Interviewer: The target is a bacterial Activator of Hsp90 ATPase homologue 1/2-like C-terminal domain-containing protein.

Target sequence: MAIEFVVSVLIPASPQEIYTAWLSSEGHSQMTGGLATVSAEVGGEFDAWDGYIRGRNLELDYGKRIVQSWRTVEFEEDEADSRIEITLESYGDQTKLYLKHTGLPPHGGQYEQGWVDNYFEPMREYFGGLKTHNLG

Starting nanobody: DVQLVESGGGLVQAGGSLRLSCAASGFTFSDYAMYWGRQAPGKGREWVSGISGDGSMPAYASSVKGRFTISRDNAKNTLYLQMNNLKPEDTALYYCARLDFIEAIIYAYWGQGTQVTVSS

This is the structural model for those sequences.
Amino acid sequence: MAIEFVVSVLIPASPQEIYTAWLSSEGHSQMTGGLATVSAEVGGEFDAWDGYIRGRNLELDYGKRIVQSWRTVEFEEDEADSRIEITLESYGDQTKLYLKHTGLPPHGGQYEQGWVDNYFEPMREYFGGLKTHNLG
Amino acid sequence: DVQLVESGGGLVQAGGSLRLSCAASGFTFSDYAMYWGRQAPGKGREWVSGISGDGSMPAYASSVKGRFTISRDNAKNTLYLQMNNLKPEDTALYYCARLDFIEAIIYAYWGQGTQVTVSS
């Protein structure tokens, strides 16, 4: 049976800043601390965390929505890619980011905490640090 | 055992250059992306640069882009960081790293680091 979940976080950045960083090799690498290579085009491929995560951009709506196919090296060869849908909603001077992860194989429940630990927390630090670093 | 040994740090005047090396052993070096990080006194660890296993895809933090160049020599199992136009804010302990992923948990192997001190 396929696993799905929704996680969310407040990020101290605009939706456009988050969108641009997510879909940038340099930005994605900087905000997570893991090497990423990311196309910003529909149909383009991406990998993150040195090839641990791979997928393809399925739907893109600048500053609002990112939909990607998604798998890790832990997926079996006969397991289909899962799907993530990121929506970005302005919330004052911050953004409420929602991530819906669907189509996960039965072992995929572990990725829910992984989004928090390896994406949301580093992203909050990265974007928060940009604001405090610029107070110069 | 994974082992990473950094060298090449030192004292240099602002505007100067240094080249850091990281000797790797205990794993198939070319199979892994490698990273440089740094830690300034009283601050957390900062990501500096990363490079893909085959050396074709470098990436840099915005604070060092255009001044630092990451490279690797897979025949020598060695990672490099060429640092040019150094600034006092580059003063830090520099580490190379390899990352592992075990069931969505990220583990980092860091070396002991090499000190870079940039005087004004």

Designer: Every structure and binding outcome here is computed, with no measurement behind it.

Interviewer: Numbering sequentially along each chain, round one puts serine in place of both Glu103 and Ala104 in the binder's CDR3. Their contacts are unknown, since the starting design, our template, has no reliable pose. Is this version a better binder?

Designer: No, it's predicted to be poorer. Its placement is also uncertain, so contacts can't explain why.

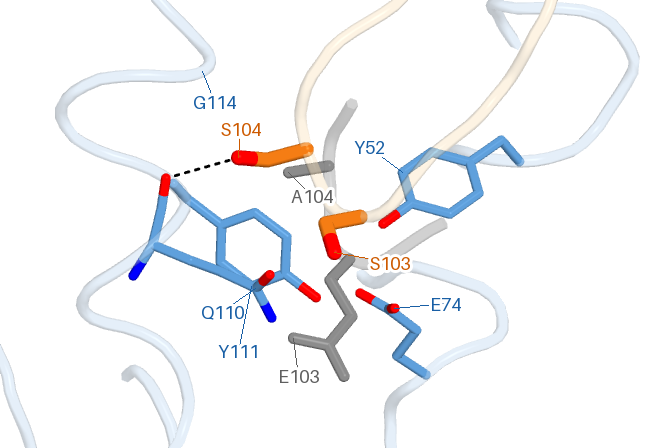
Serine in place of Glu103 and Ala104, with old side chains gray, new ones orange, and target Tyr52, Glu74, Gln110 and Tyr111 blue. In every panel, a dashed line is a polar contact in that particular model; the text goes by what most predictions agree on, which may be fewer bonds.

Interviewer: Round two has tryptophan in place of Tyr35 in CDR1 and valine in place of Ile102 in CDR3. Stronger or weaker than the template?

Designer: Weaker, by prediction. One side chain grows and the other shrinks, but with no dependable pose I can't blame either.

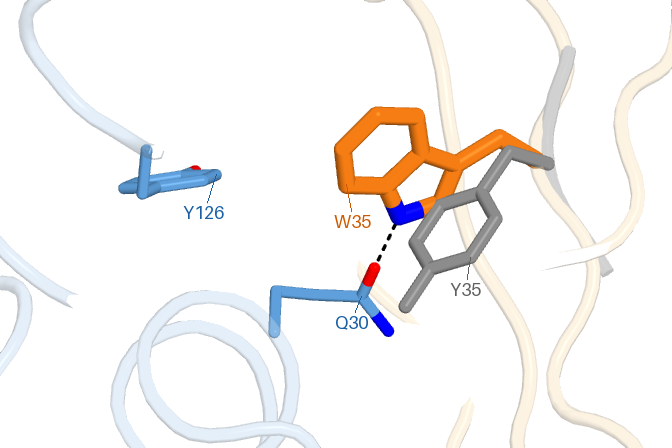
Tryptophan in place of Tyr35, with the old binder laid onto the new pose and target Gln30 and Tyr126 drawn.

Interviewer: What would you expect from round three, serine in place of Glu103 and glycine in place of Ala104?

Designer: Expect weaker binding, likely. Glycine can loosen a loop, but the pose stays unresolved and offers no explanation.

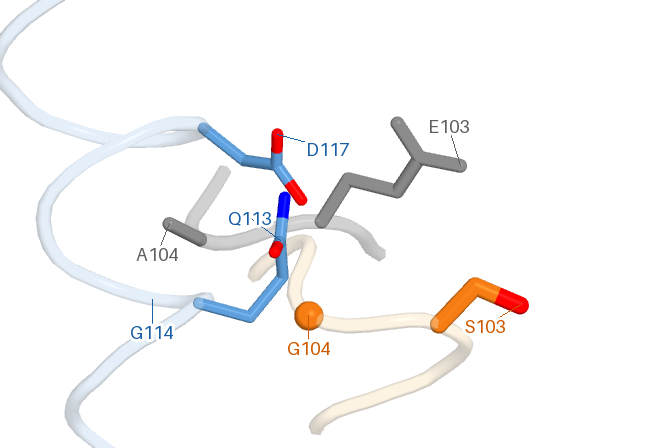
Serine and glycine in place of Glu103 and Ala104, with the old binder overlaid on the new pose and target Gln113, Gly114 and Asp117 drawn.

Interviewer: Round four puts phenylalanine in place of Tyr35 and arginine in place of Glu103. Does that strengthen or weaken binding?

Designer: It's predicted to weaken it. A hydroxyl disappears and a charge reverses together, still without a trustworthy pose.

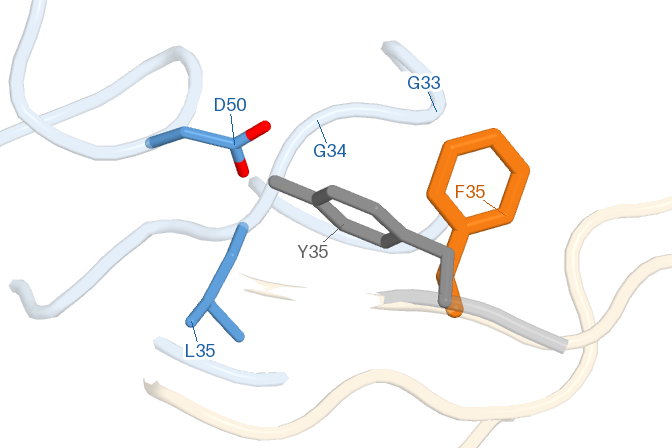
Phenylalanine in place of Tyr35, with target Gly33, Gly34, Leu35 and Asp50.

Interviewer: Round five is just leucine in place of Tyr35. Is it going to bind worse?

Designer: Yes, worse in the prediction. The placement is uncertain, but this lone mutation suggests that tyrosine's ring or hydroxyl offers something leucine lacks.

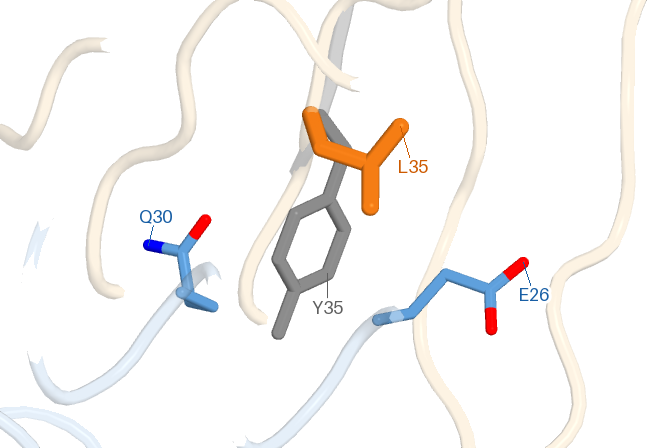
Leucine in place of Tyr35, with the old binder overlaid on the new pose and target Glu26 and Gln30 drawn.

Interviewer: Does binding get worse or better in round six, with serine in place of Ala104 and leucine in place of Ile106, both in CDR3?

Designer: Worse, the prediction says. No clear pose emerges, and the mutations' effects can't be separated here.

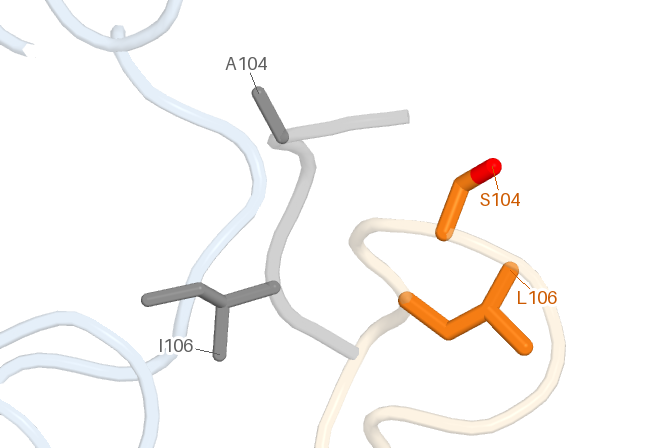
Serine and leucine in place of Ala104 and Ile106, with the old binder overlaid on the new pose and no target residue close enough to draw.

Interviewer: Round seven has glutamine in place of Tyr35 and tryptophan in place of CDR3's Phe101. Is that a better binder?

Designer: No, a poorer one, as computed. Its contacts are too uncertain to supply a reason.

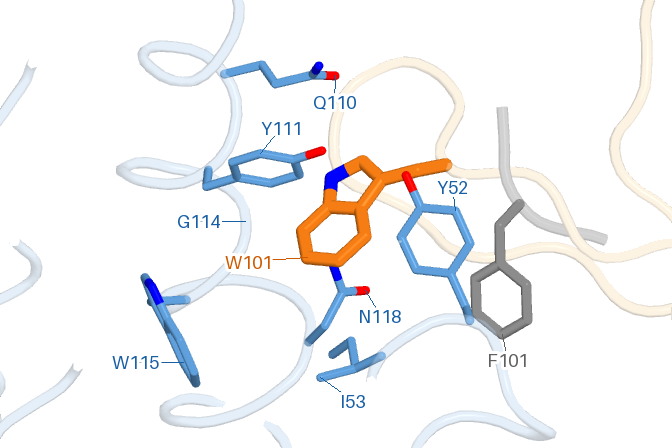
Tryptophan in place of Phe101, with target Tyr52, Tyr111, Trp115 and Asn118.

Interviewer: Round eight puts arginine in place of Tyr35 and phenylalanine in place of CDR3's Leu99. Which describes it, stronger or weaker?

Designer: A weaker predicted binder, again without a settled pose to explain it. The starting design remains the template.

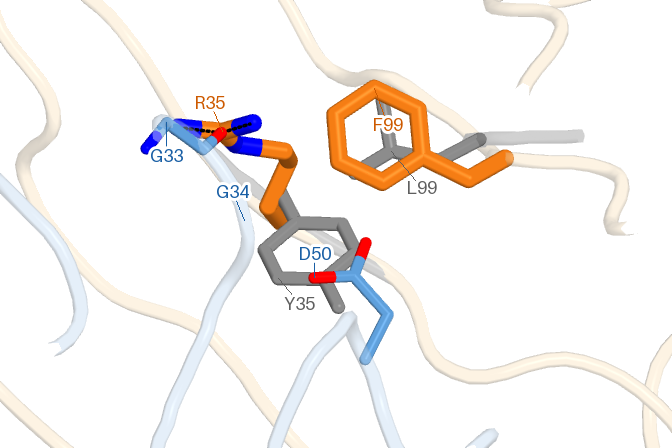
Arginine and phenylalanine in place of Tyr35 and Leu99, with the old binder overlaid on the new pose and target Gly33, Gly34 and Asp50 drawn.

Interviewer: What would you expect from round nine, threonine in place of Pro58 in CDR2 and histidine in place of Glu103?

Designer: Expect much stronger binding, and this becomes the template. There is now a credible pose: His103 makes a backbone hydrogen bond to target Glu74, while Thr58 grazes target Leu35. Removing a negative charge near that glutamate may help, though serine and arginine at 103 bring no gain in their earlier combinations. Replacing proline may also free the CDR2 backbone. Neither mutation can take sole credit.

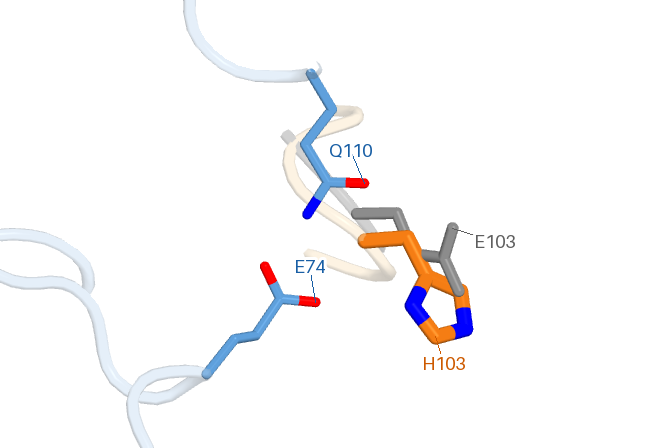
Histidine in place of Glu103, with target Glu74 and Gln110.

Interviewer: Round ten puts leucine in place of both Ala33 and Ala104. Ala33, in CDR1, rests against target Asp50 and makes a backbone hydrogen bond to it. Ala104 makes backbone hydrogen bonds to target Tyr52 and Glu74 and sits against target Gln110 and Tyr111. Does this strengthen or weaken binding?

Designer: It's predicted to weaken it greatly, so the template stays. The pose becomes unreliable again, perhaps because at least one site lacks room for leucine.

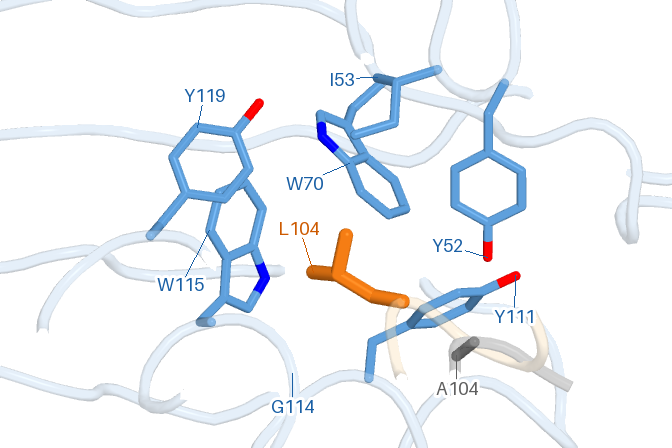
Leucine in place of Ala104, with target Tyr52, Trp70, Tyr111 and Trp115.

Interviewer: Round eleven is leucine in place of Ile106, which lies against target Trp49 and Asn118. Is it going to bind worse?

Designer: No, far better by prediction, and it's the new template. Leu106 keeps target Trp49, while binder Phe101 picks up target Asn118. Framework residues Tyr60 and Ser62 gain backbone hydrogen bonds to target Glu26 and Gln30, respectively. Moving the side chain's branch point may let the whole binder seat better. The same mutation appears in round six, but alongside Ser104 and on a different template, so context seems to matter.

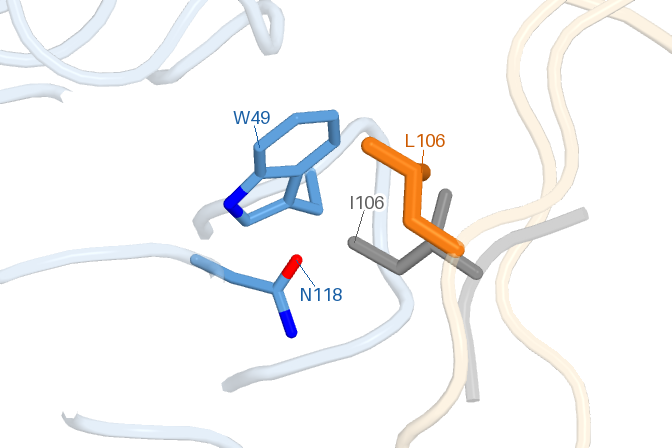
Leucine in place of Ile106, with target Trp49 and Asn118.

Interviewer: Round twelve has asparagine in place of Ile102, tyrosine in place of His103 and histidine in place of Ala104. Ile102 skims target Glu74, which His103 leans on and hydrogen-bonds. Ala104 has a backbone hydrogen bond to target Tyr52 and meets target Gln110 and Tyr111. Worse or better?

Designer: Much worse, as modelled, so none is kept. Asn102 still only skims target Glu74, but the pose moves. Tyr103 takes over Ala104's contacts, His104 reaches target Gly114 and Asn118, and the framework bonds from Tyr60 and Ser62 vanish. The larger rings plausibly push the loop out of register.

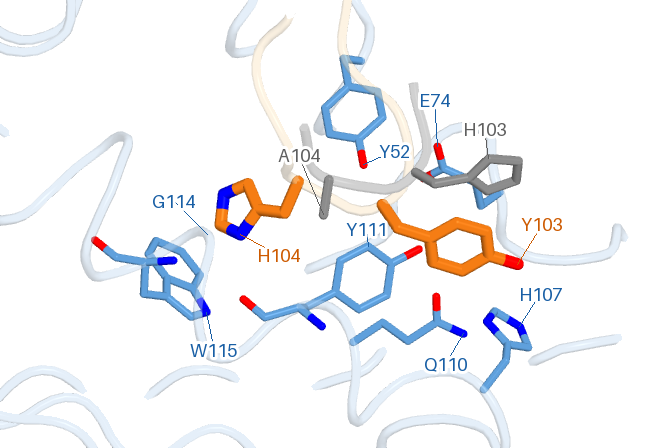
Tyrosine and histidine in place of His103 and Ala104, with target Tyr52, Glu74, Gln110, Tyr111 and Gly114.

Interviewer: Round thirteen puts proline in place of Met57, arginine in place of Ile102 and glycine in place of His103. Met57, in CDR2, contacts target Thr37, and the others meet target Glu74 as before. Is this a better binder?

Designer: Yes, it's predicted to be better, and all three enter the template. Pro57 settles against target Leu35, Arg102 hardly reaches target Glu74, and Gly103 keeps the backbone bond to that glutamate. Binder Ser52 gains a hydrogen bond to target Asp50 as Ala33 loses its own. Histidine's side chain thus looks dispensable. Proline may steady CDR2, and arginine may suit the acidic neighbor, but their contributions aren't isolated.

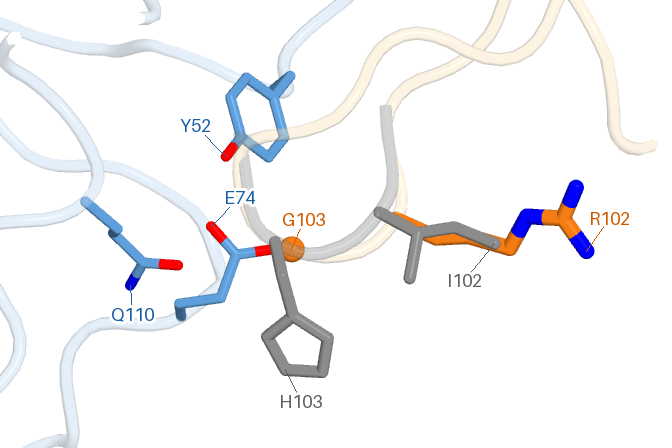
Arginine and glycine in place of Ile102 and His103, with target Tyr52, Glu74 and Gln110.

Interviewer: Round fourteen has tryptophan in place of Phe101, asparagine in place of Gly103 and isoleucine in place of Leu106. Phe101 contacts target Trp49, Tyr52 and Asn118, Gly103 bonds to target Glu74, and Leu106 touches target Trp49. What would you expect?

Designer: Expect far weaker binding, so the template holds. The new residues keep those partners, and Ile106 adds target Asn118. However, the binder shifts, and its Trp47, Ser52 and Ser62 lose hydrogen bonds. A bulkier ring or the return of isoleucine could be tilting it, at a cost to distant contacts.

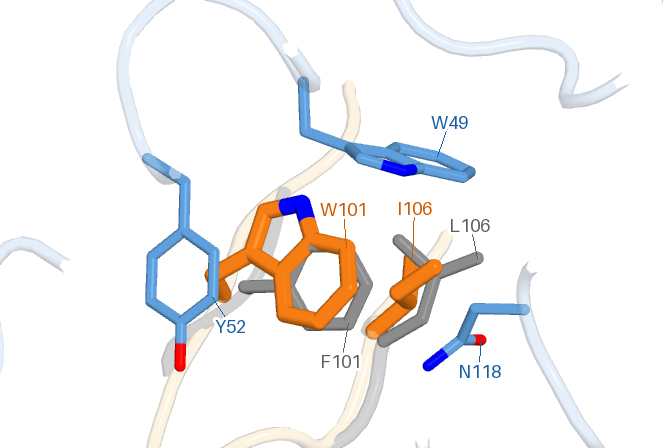
Tryptophan and isoleucine in place of Phe101 and Leu106, with target Trp49, Tyr52 and Asn118.

Interviewer: Round fifteen is valine in place of Ser52, the CDR2 residue that hydrogen-bonds to target Asp50. Does it strengthen or weaken binding?

Designer: It's predicted to weaken it sharply, so serine stays. Valine presses against target Leu35 and Asp50 but has no hydroxyl to offer the carboxylate. Binder Tyr60 switches its backbone bond from target Glu26 to Gln30, with which Ala61 and Ser62 lose their interactions, while Ala104 gains a backbone bond to target Gln110. I infer that a greasy group beside the aspartate's charge unsettles the fit.

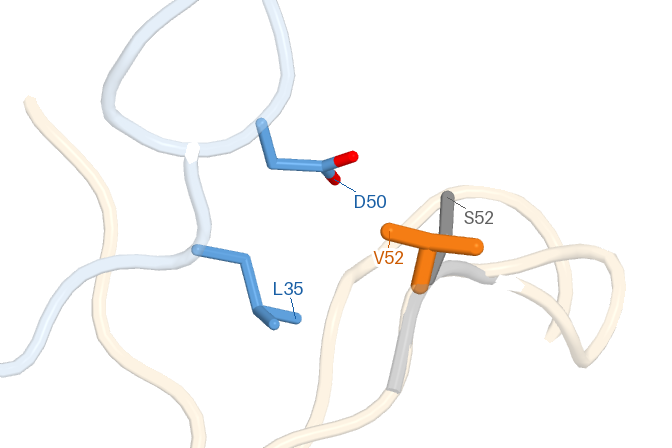
Valine in place of Ser52, with target Leu35 and Asp50.

Interviewer: Round sixteen puts isoleucine in place of Thr58, which brushes target Glu26 and Leu35, and threonine in place of Ala104, which sits against target Gln110 and Tyr111. Is it going to bind worse?

Designer: No, predicted binding is about equal, and the template is unchanged. Ile58 only brushes target Leu35, and Thr104 keeps alanine's partners. Both mutations seem tolerated, although opposing effects could cancel.

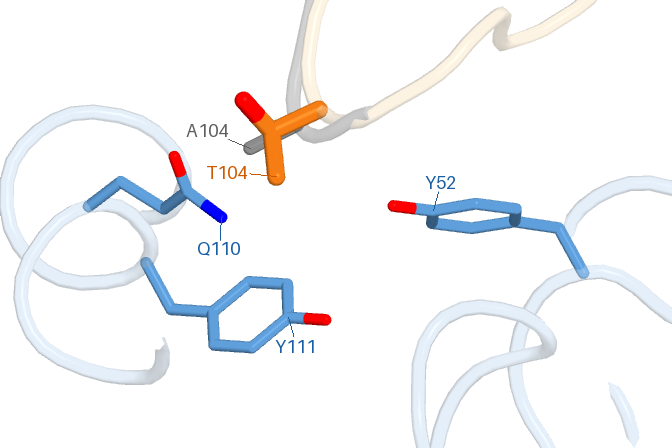
Threonine in place of Ala104, with target Tyr52, Gln110 and Tyr111.

Interviewer: Which design ranks best overall?

Designer: The one from round thirteen, predicted to bind far better than the start and with a well-defined interface. Its mutations are Pro57, Thr58, Arg102, Gly103 and Leu106.

Its sequence: DVQLVESGGGLVQAGGSLRLSCAASGFTFSDYAMYWGRQAPGKGREWVSGISGDGSPTAYASSVKGRFTISRDNAKNTLYLQMNNLKPEDTALYYCARLDFRGAILYAYWGQGTQVTVSS

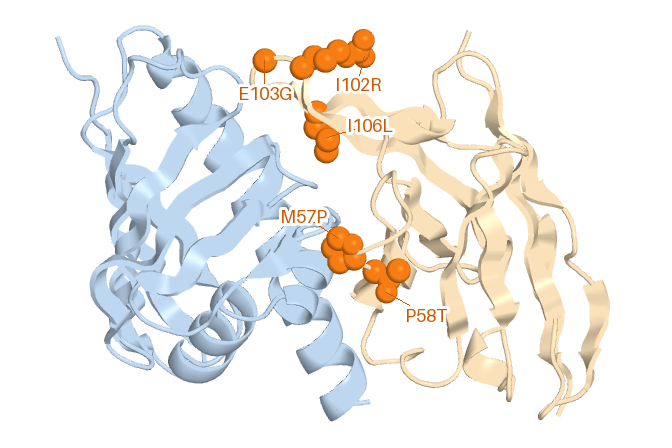
The whole final complex, with the target pale blue, the binder pale orange and side chains that differ from the start as orange spheres.

Interviewer: What does this target want from a binder?

Designer: The predictions favor hydrophobic CDR3 side chains around target Trp49: Leu99, Phe101 and Leu106, with leucine preferred over isoleucine at 106. Glycine suffices at 103 for the backbone bond to target Glu74. Position 104 suits a compact residue, alanine or perhaps threonine, against target Gln110 and Tyr111.

They also favor small Ala33 and hydrogen-bonding Ser52 beside target Asp50. Binder Tyr35 lies over target Gly34 and Leu35 and bonds to that leucine's backbone, with Pro57 touching the same residue. The framework contributes too: Trp47 covers target Ser29, Gln30 and Gly33, binder residues 59 to 62 engage target Glu26 and Gln30, and Lys65 forms a salt bridge with target Glu26.

They disfavor valine at binder position 52 and every tested variant replacing Tyr35. Added bulk at 33 or 101, or a large residue at 104, also looks risky, though that evidence comes only from combined mutations.